# Fitting a minibinder to a Rhizobium DNA methyltransferase

An isoleucine stands out on the surface of the target, methylated-DNA--[protein]-cysteine S-methyltransferase from Rhizobium, ringed by aromatic side chains of a 63-residue helical minibinder. All the structures and binding effects described here come from computation, and none from measurement.

Target sequence: MMPANSHGGTVKKVTLLTEHLSTPIGTLILFSEEDGTLRLADWEDLSERMNKLLIRHFGINGLINRAINQRSPSHEALEAYFDGDLNALANVRVKTSGTPFQIKVWEQLCLIPPGSTISYAELALRVGNPAGTRAVGAANGANFINIVVPCHRVIGSDASLTGYGSGLSRKRWLLDHENGAKLLFV

Starting binder: SEVERLLREDPFFKKNFNMLKEIKEEDREDSKDLSEEEQQEPEEYYDKAIARFAREYIEMKRQ

Predicted structure:
Amino acid sequence: MMPANSHGGTVKKVTLLTEHLSTPIGTLILFSEEDGTLRLADWEDLSERMNKLLIRHFGINGLINRAINQRSPSHEALEAYFDGDLNALANVRVKTSGTPFQIKVWEQLCLIPPGSTISYAELALRVGNPAGTRAVGAANGANFINIVVPCHRVIGSDASLTGYGSGLSRKRWLLDHENGAKLLFV
Amino acid sequence: SEVERLLREDPFFKKNFNMLKEIKEEDREDSKDLSEEEQQEPEEYYDKAIARFAREYIEMKRQ
């Protein structure tokens, strides 16, 4: 049996606060630090992937040093987003962990506003590696802070929805939601 | 070494240690269209993640 974990407000290692958020496209599991910074947002039905991400980014202590939370700022913001307030996510603090290249890609993703899309080639250009379309696509698919880091807003140059690790039906729903909310006020 | 022993004797350690190495190799494959310098940076990141997992697991087993 694994020994008891250590957690609490005074522990120097990161304690992850977990929440479940029901949405029209599934249950989203949120992992935040005690100060409200969002570290992971992934789908409950992809739990094997989620555990791999926790080990990769937080080591064994990420699996065992957790507490349950009910209402973080990101939880509130995501509820508002799904209710149609597309700008509710603007002030959610995130902290990513990845290779330097992955971090550059994810930073550029956060500049794509709701209701807009760019191609993988355009993303490669924005990160300063115009020949690196494959690497950019892989980094986009490796995003583990779903929706708030908007990897769903990157599409094929022919407008195809390829390359989304959370499922193409979720990607289409999110894009339609972001366009449909705008149309409700026309 | 303790890592070698755990790889032989502890299925949970073996599974996760090998999973991290597999992710490293997948990222190497996906990064081939980057510059040579950029292809080197992921190696350090993944090696640190693997070492951290192994160190923390060994410490946990000692407790």

Each step changes the binder and is compared with the template, the best design so far.

## The Arg134 end and the helix faces

Step 1. The binder's Asp30 forms a salt bridge with target Arg134, and its Asp33 hydrogen-bonds to the target backbone from Thr133 to Ala135. What follows from changing aspartate 30 to glutamate and aspartate 33 to threonine?

Prediction: The modelled interface deteriorates sharply, and the binder cannot be placed reliably. Glutamate may overreach, or threonine may be a poorer partner for backbone NH groups. Neither change is kept.

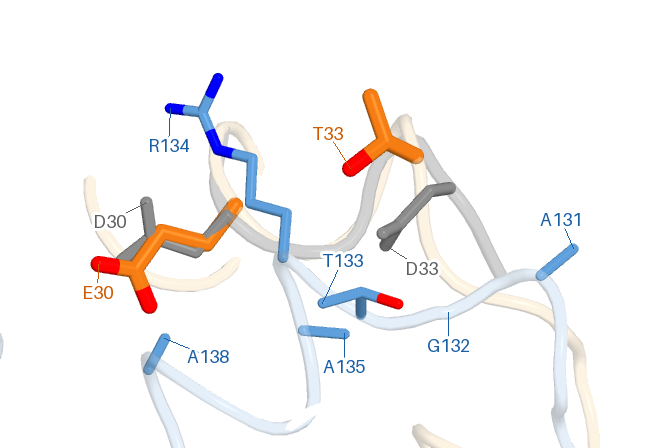
Aspartate 30 to glutamate and aspartate 33 to threonine, overlaid on the template's pose near target Arg134 and Ala135, with old side chains gray, new ones orange and target residues blue. Dashes in these pictures mark polar contacts in a single prediction; the discussion ignores those that don't recur across predictions.

Step 2. Binder Asn16 rests against target Ile55, and binder Glu41 against target Pro100. How does the design fare with asparagine 16 to proline and glutamate 41 to tryptophan?

Prediction: It is expected to be a much weaker binder, with no dependable binding mode. Proline could disrupt the second helix, and tryptophan could crowd its site. Both are dropped.

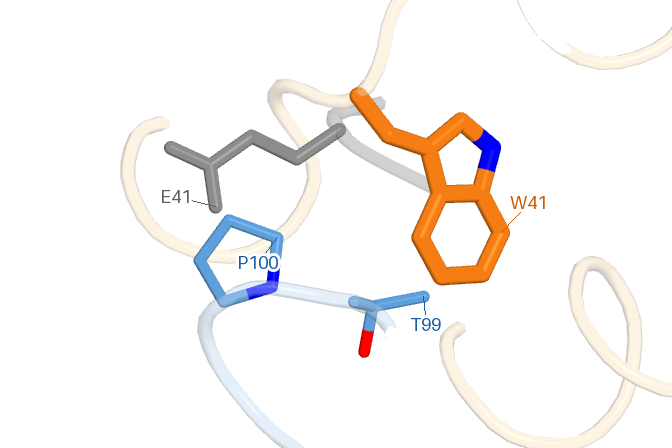
Glutamate 41 to tryptophan beside target Thr99 and Pro100.

Step 3. Binder Tyr46 lies against target Arg56 and Thr99, while binder Ser35 and Ala54 have no lasting target contact. What do serine 35 to proline, tyrosine 46 to aspartate and alanine 54 to isoleucine do together?

Prediction: Predicted affinity falls steeply and the pose becomes uncertain, so the template stays. Losing the aromatic ring is a plausible cause, though the other changes could strain the binder's fold.

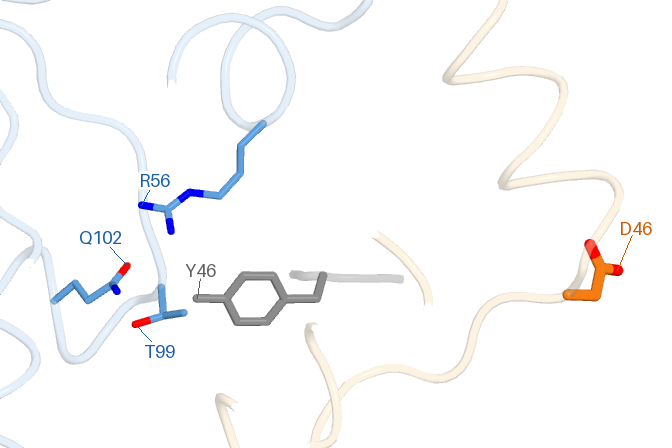
Tyrosine 46 to aspartate, overlaid on the template's pose near target Arg56, Thr99 and Gln102.

Step 4. Binder Lys48, on the third helix, makes no consistent contact with the target. What is the effect of lysine 48 to arginine?

Prediction: Predicted affinity is about the same, and the change is not adopted. Arginine keeps the charge and likewise finds no steady partner. Elsewhere, binder Lys15 loses its salt bridge to target Glu48.

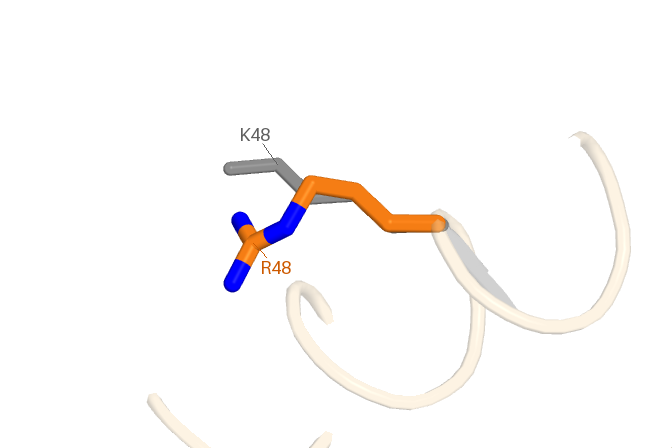
Lysine 48 to arginine, with no target residue near enough to draw.

## Around Arg56 and Phe101

Step 5. Binder Ile23 touches target Arg56, and binder Glu41 touches target Pro100. Binder Tyr45 hydrogen-bonds to target His57 and lies over Gly98 and Thr99. What comes of isoleucine 23 to aspartate, glutamate 41 to aspartate and tyrosine 45 to phenylalanine?

Prediction: The design is predicted to bind more tightly, and all three changes enter the template. Asp23 forms salt bridges with target Lys52 and Arg56, while Asp41 stays on Pro100. Phe45 gives up the hydrogen bond but nestles against target Arg56, His57, Gly98 and Thr99. Binder Glu56 loses a hydrogen bond to target Asn61. An acid facing a basic patch is an appealing explanation, but no change is tested alone.

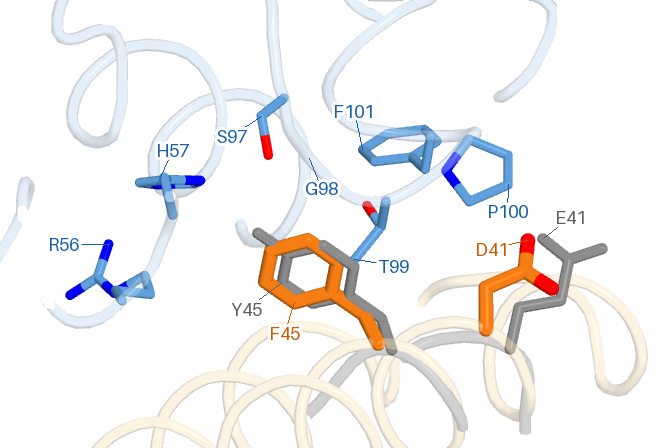
Tyrosine 45 to phenylalanine and glutamate 41 to aspartate, near target Arg56, His57, Thr99 and Pro100.

Step 6. Binder Glu29 only grazes target Arg134. How does the interface respond to glutamate 29 to phenylalanine?

Prediction: The modelled interface deteriorates greatly, and glutamate stays. The ring reaches target Ala135, but binder Asp33 loses its hydrogen bonds to the backbone of target Thr133 and Arg134. The bulky group may unseat the binder's loop, and it also removes a negative charge near the arginine.

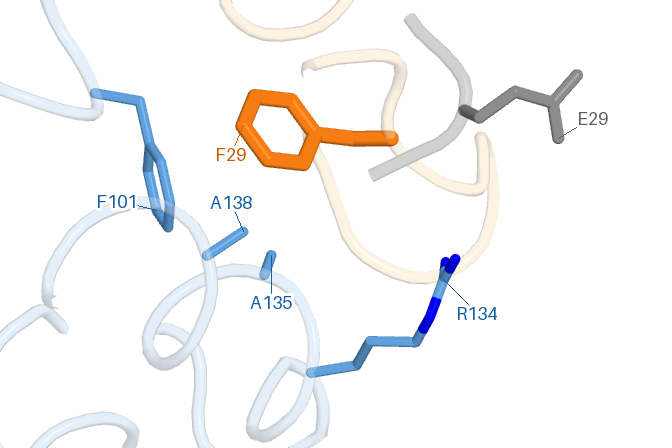
Glutamate 29 to phenylalanine, near target Phe101, Arg134 and Ala135.

Step 7. Binder Glu38 has a salt bridge to target Lys104 and a hydrogen bond to target Asn129. What happens with glutamate 38 to arginine?

Prediction: Predicted affinity rises, and Arg38 joins the template. It leans on Asn129 and puts a positive charge near the equally positive Lys104. These contacts do not explain the gain, though they suggest the salt bridge is dispensable.

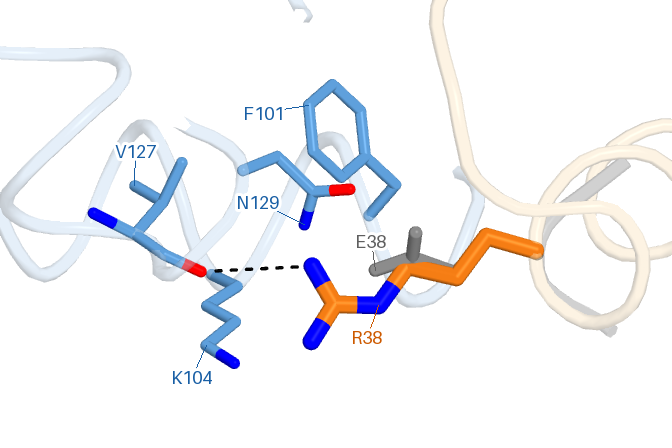
Glutamate 38 to arginine, near target Phe101, Lys104 and Asn129.

## The His57 backbone and the wider rim

Step 8. Binder Arg52 hydrogen-bonds to the backbone of target Arg56 and His57 and lies along Phe58 and Gly59, while binder Lys48 has no regular partner. What results from lysine 48 to arginine with arginine 52 to isoleucine?

Prediction: The variant is predicted to bind far more weakly, without a trustworthy pose, and is set aside. Isoleucine's side chain cannot donate hydrogen bonds to backbone carbonyls, which may matter, but position 48 could also contribute.

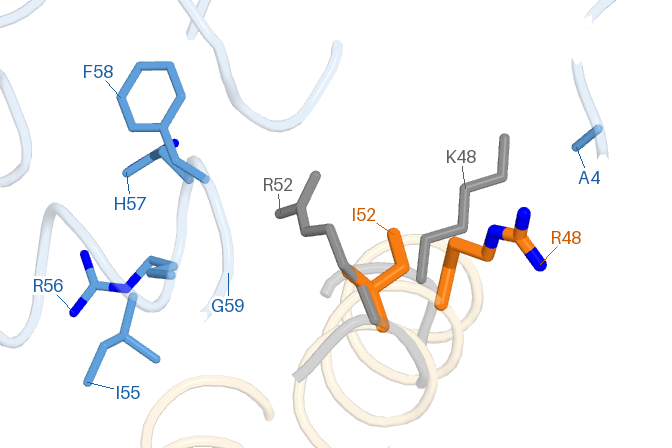
Arginine 52 to isoleucine and lysine 48 to arginine, overlaid on the template's pose near target Arg56, His57 and Phe58.

Step 9. Binder Lys15 pairs with target Glu48 in a salt bridge. What does lysine 15 to valine do?

Prediction: Predicted affinity drops heavily and no clear pose emerges, so lysine remains. Valine is uncharged and suits helices poorly. Since the bridge vanishes in step 4 at no evident cost, its loss may not be the whole reason.

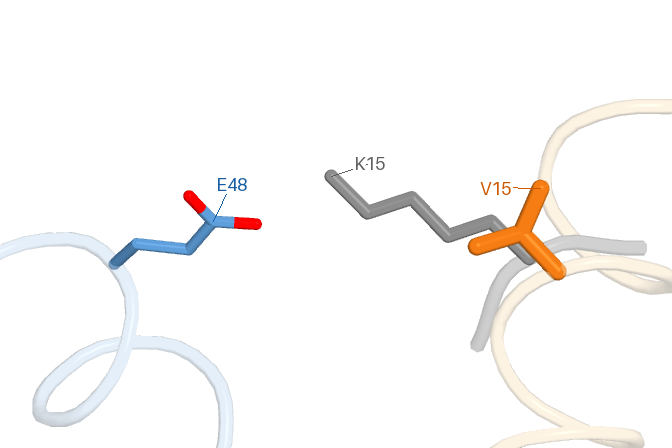
Lysine 15 to valine, overlaid on the template's pose beside target Glu48.

Step 10. Binder Phe12 sits against target Ile60, and binder Asp30 pairs with target Arg134. How do phenylalanine 12 to leucine and aspartate 30 to asparagine play out?

Prediction: A far weaker binder is expected, its placement in doubt, and both changes are discarded. Leucine offers Ile60 less surface, and asparagine cannot form a salt bridge. Either loss could be responsible.

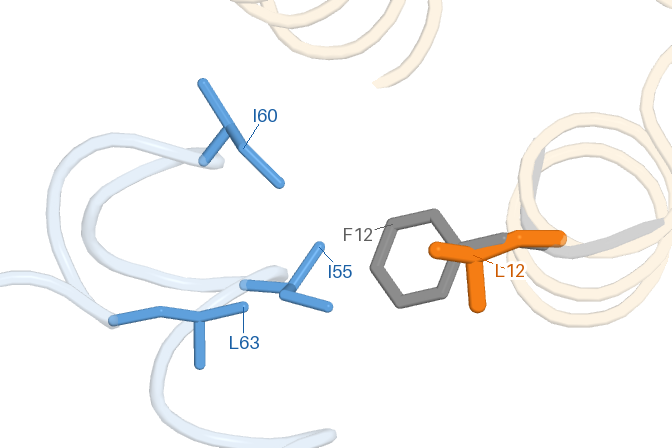
Phenylalanine 12 to leucine, overlaid on the template's pose near target Ile55, Ile60 and Leu63.

Step 11. Binder Lys48 still lacks a stable target contact. What does lysine 48 to arginine do alone on the present template?

Prediction: The modelled interface deteriorates severely, the pose is unreliable, and the change is not kept. The contacts offer no explanation. The same change is neutral in step 4, so either its effect depends on context or the prediction is unsteady here.

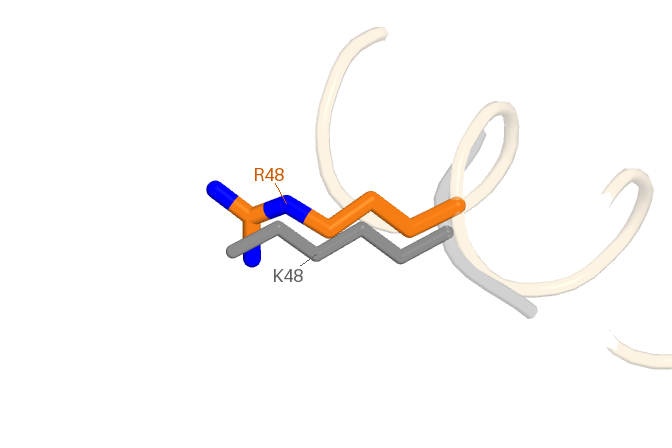
Lysine 48 to arginine, overlaid on the template's pose, with no target residue within drawing range.

Step 12. Binder Arg52 donates hydrogen bonds to the backbone of target Arg56 and His57. What is the result of arginine 52 to threonine?

Prediction: Predicted affinity falls a long way, and arginine is retained. Threonine merely brushes target Gly59, and distant binder Asp30 and Asp33 lose their hydrogen bonds to target Ala135. Together with step 8, this suggests that the position needs a long hydrogen-bond donor to steady the whole binder.

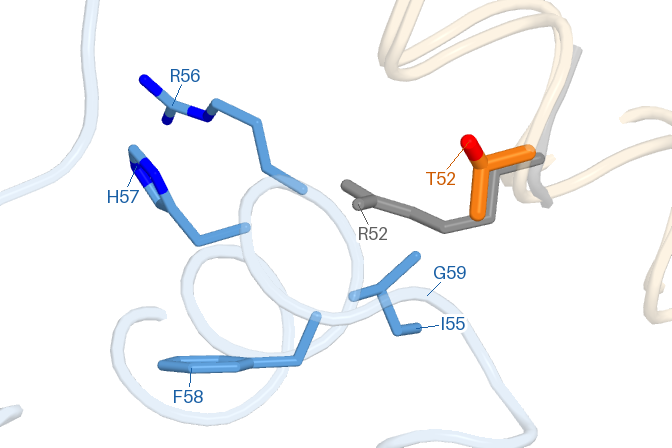
Arginine 52 to threonine, near target Arg56, His57, Phe58 and Gly59.

## From Thr99 to Ile60

Step 13. Binder Pro42 hardly meets target Thr99, and binder Lys48 has no steady partner. What comes of proline 42 to tyrosine with lysine 48 to arginine?

Prediction: The modelled interface improves, and both changes pass into the template. Tyr42 settles against target Thr99 and Gln102, while Arg48 skims target His7, Gly8 and Gly9. Binder Arg52 gains a hydrogen bond to the backbone of target Phe58, though binder Asp33 and Leu34 shed some contacts. Given steps 4 and 11, the ring's added coverage is the likelier source of the gain, but tyrosine is not tested alone.

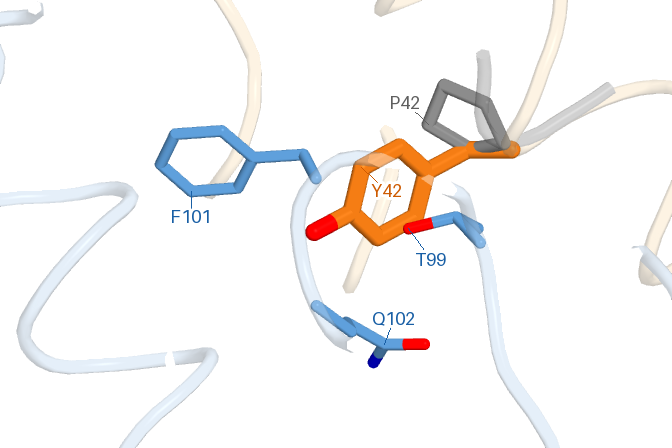
Proline 42 to tyrosine, near target Thr99, Phe101 and Gln102.

Step 14. Binder Arg48 lightly touches target His7 to Gly9, and binder Phe53 presses on target Ile55 and Ile60. What follows from arginine 48 to lysine and phenylalanine 53 to tyrosine?

Prediction: The design is predicted to bind much more weakly, and the template stands. Lys48 has no lasting contact. Tyr53 still meets both isoleucines, but binder Phe12 and Asn16 part from Ile60 and Ile55, respectively. The hydroxyl may disturb this nonpolar cluster, although the two changes cannot be separated.

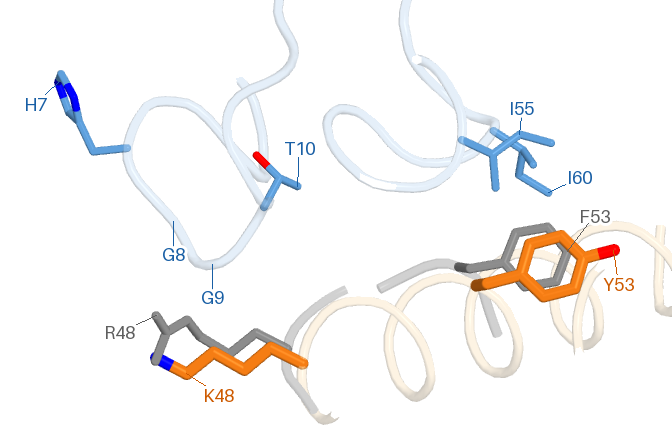
Phenylalanine 53 to tyrosine and arginine 48 to lysine, near target His7, Gly8, Ile55 and Ile60.

Step 15. Binder Glu56 lies against target Ile60 and hydrogen-bonds to its backbone, while binder Arg48 grazes target His7 to Gly9. How do arginine 48 to proline and glutamate 56 to aspartate fare?

Prediction: There is a large fall in predicted affinity, and neither is kept. Pro48 has no steady contact, Asp56 scarcely reaches target Ile60 and Asn61, and binder Arg52 loses target Val11 and Phe58. Binder Asp33 and Asp41 gain contacts, apparently too little to compensate. Aspartate may be too short, and proline may bend the third helix.

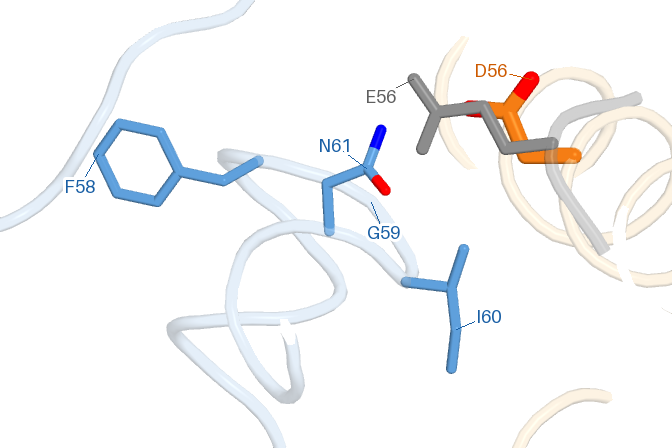
Glutamate 56 to aspartate, near target Gly59, Ile60 and Asn61.

Step 16. Binder Arg38 now sits at the fringe of target Pro100 and Phe101, and binder Tyr46 rests on target Arg56. What do arginine 38 to isoleucine and tyrosine 46 to phenylalanine bring?

Prediction: This variant is expected to be a weaker binder and is not carried forward. Ile38 and binder Tyr42 both pack against target Phe101, and Phe46 stays on Arg56. However, binder Asp33 loses target Gly132 and its hydrogen bond to Ala135, so the added packing may come at the loop's expense.

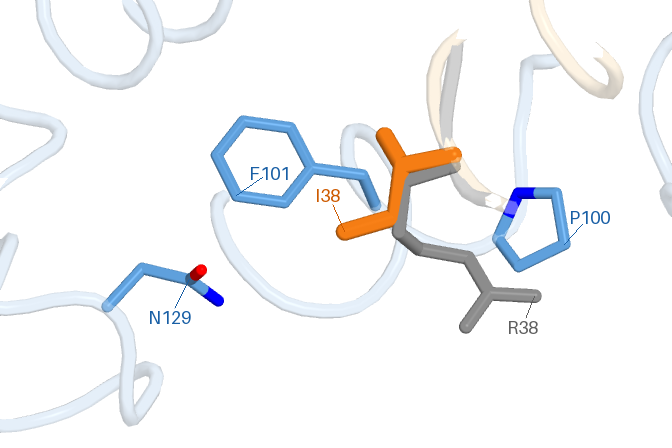
Arginine 38 to isoleucine, near target Pro100, Phe101 and Asn129.

Step 17. Binder Leu20 lies against target Arg56, and binder Tyr57 against target Ile60. What is the effect of leucine 20 to asparagine with tyrosine 57 to lysine?

Prediction: The modelled interface deteriorates drastically, leaving no credible pose, and both changes are dropped. Each puts a more polar group in place of a packing surface, which could loosen the interface or the binder's fold.

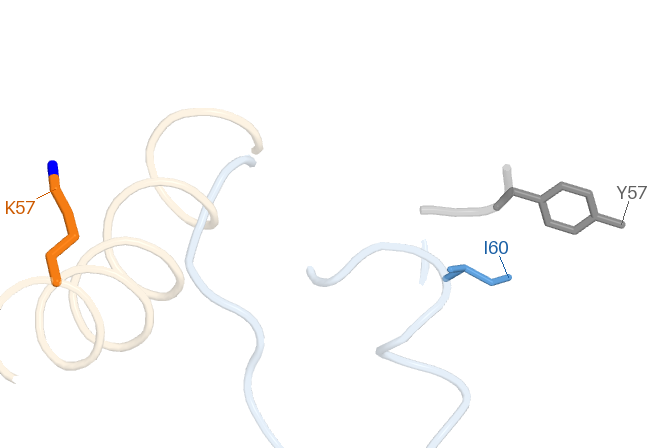
Tyrosine 57 to lysine, overlaid on the template's pose beside target Ile60.

## The interface as a whole

The best design is the template from step 13, carrying Asp23, Arg38, Asp41, Tyr42, Phe45 and Arg48. It is predicted to bind far more tightly than the starting binder, with a confidently modelled interface.

Final binder: SEVERLLREDPFFKKNFNMLKEDKEEDREDSKDLSEERQQDYEEFYDRAIARFAREYIEMKRQ

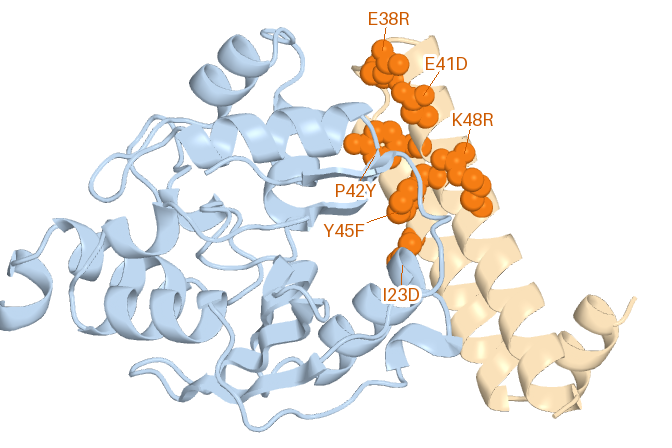
The final complex, with the target pale blue, the binder pale orange and side chains that differ from the start as orange spheres.

The predictions favor a nonpolar cover for target Ile55 and Ile60, supplied by binder Phe12, Phe53, Tyr57 and Met60. They favor acids opposite the target's basic residues, with binder Asp23 facing Lys52 and Arg56 and binder Asp30 facing Arg134. Aromatic rings at binder positions 42, 45 and 46 suit the surface around target Arg56, Thr99 and Gln102, with binder Leu20 helping to cover the arginine.

Exposed target backbone appears to want polar partners of the right length: binder Arg52 for His57 and Phe58, binder Glu56 for Ile60, and binder Asp33 for Arg134 and Ala135. Arginine is preferred to glutamate at binder position 38, for reasons that remain unclear.

The clearest things to avoid, from single changes, are a short side chain at binder position 52, phenylalanine at 29 and valine at 15. Combined changes also argue, less firmly, against proline in mid-helix and added polar groups around target Ile60.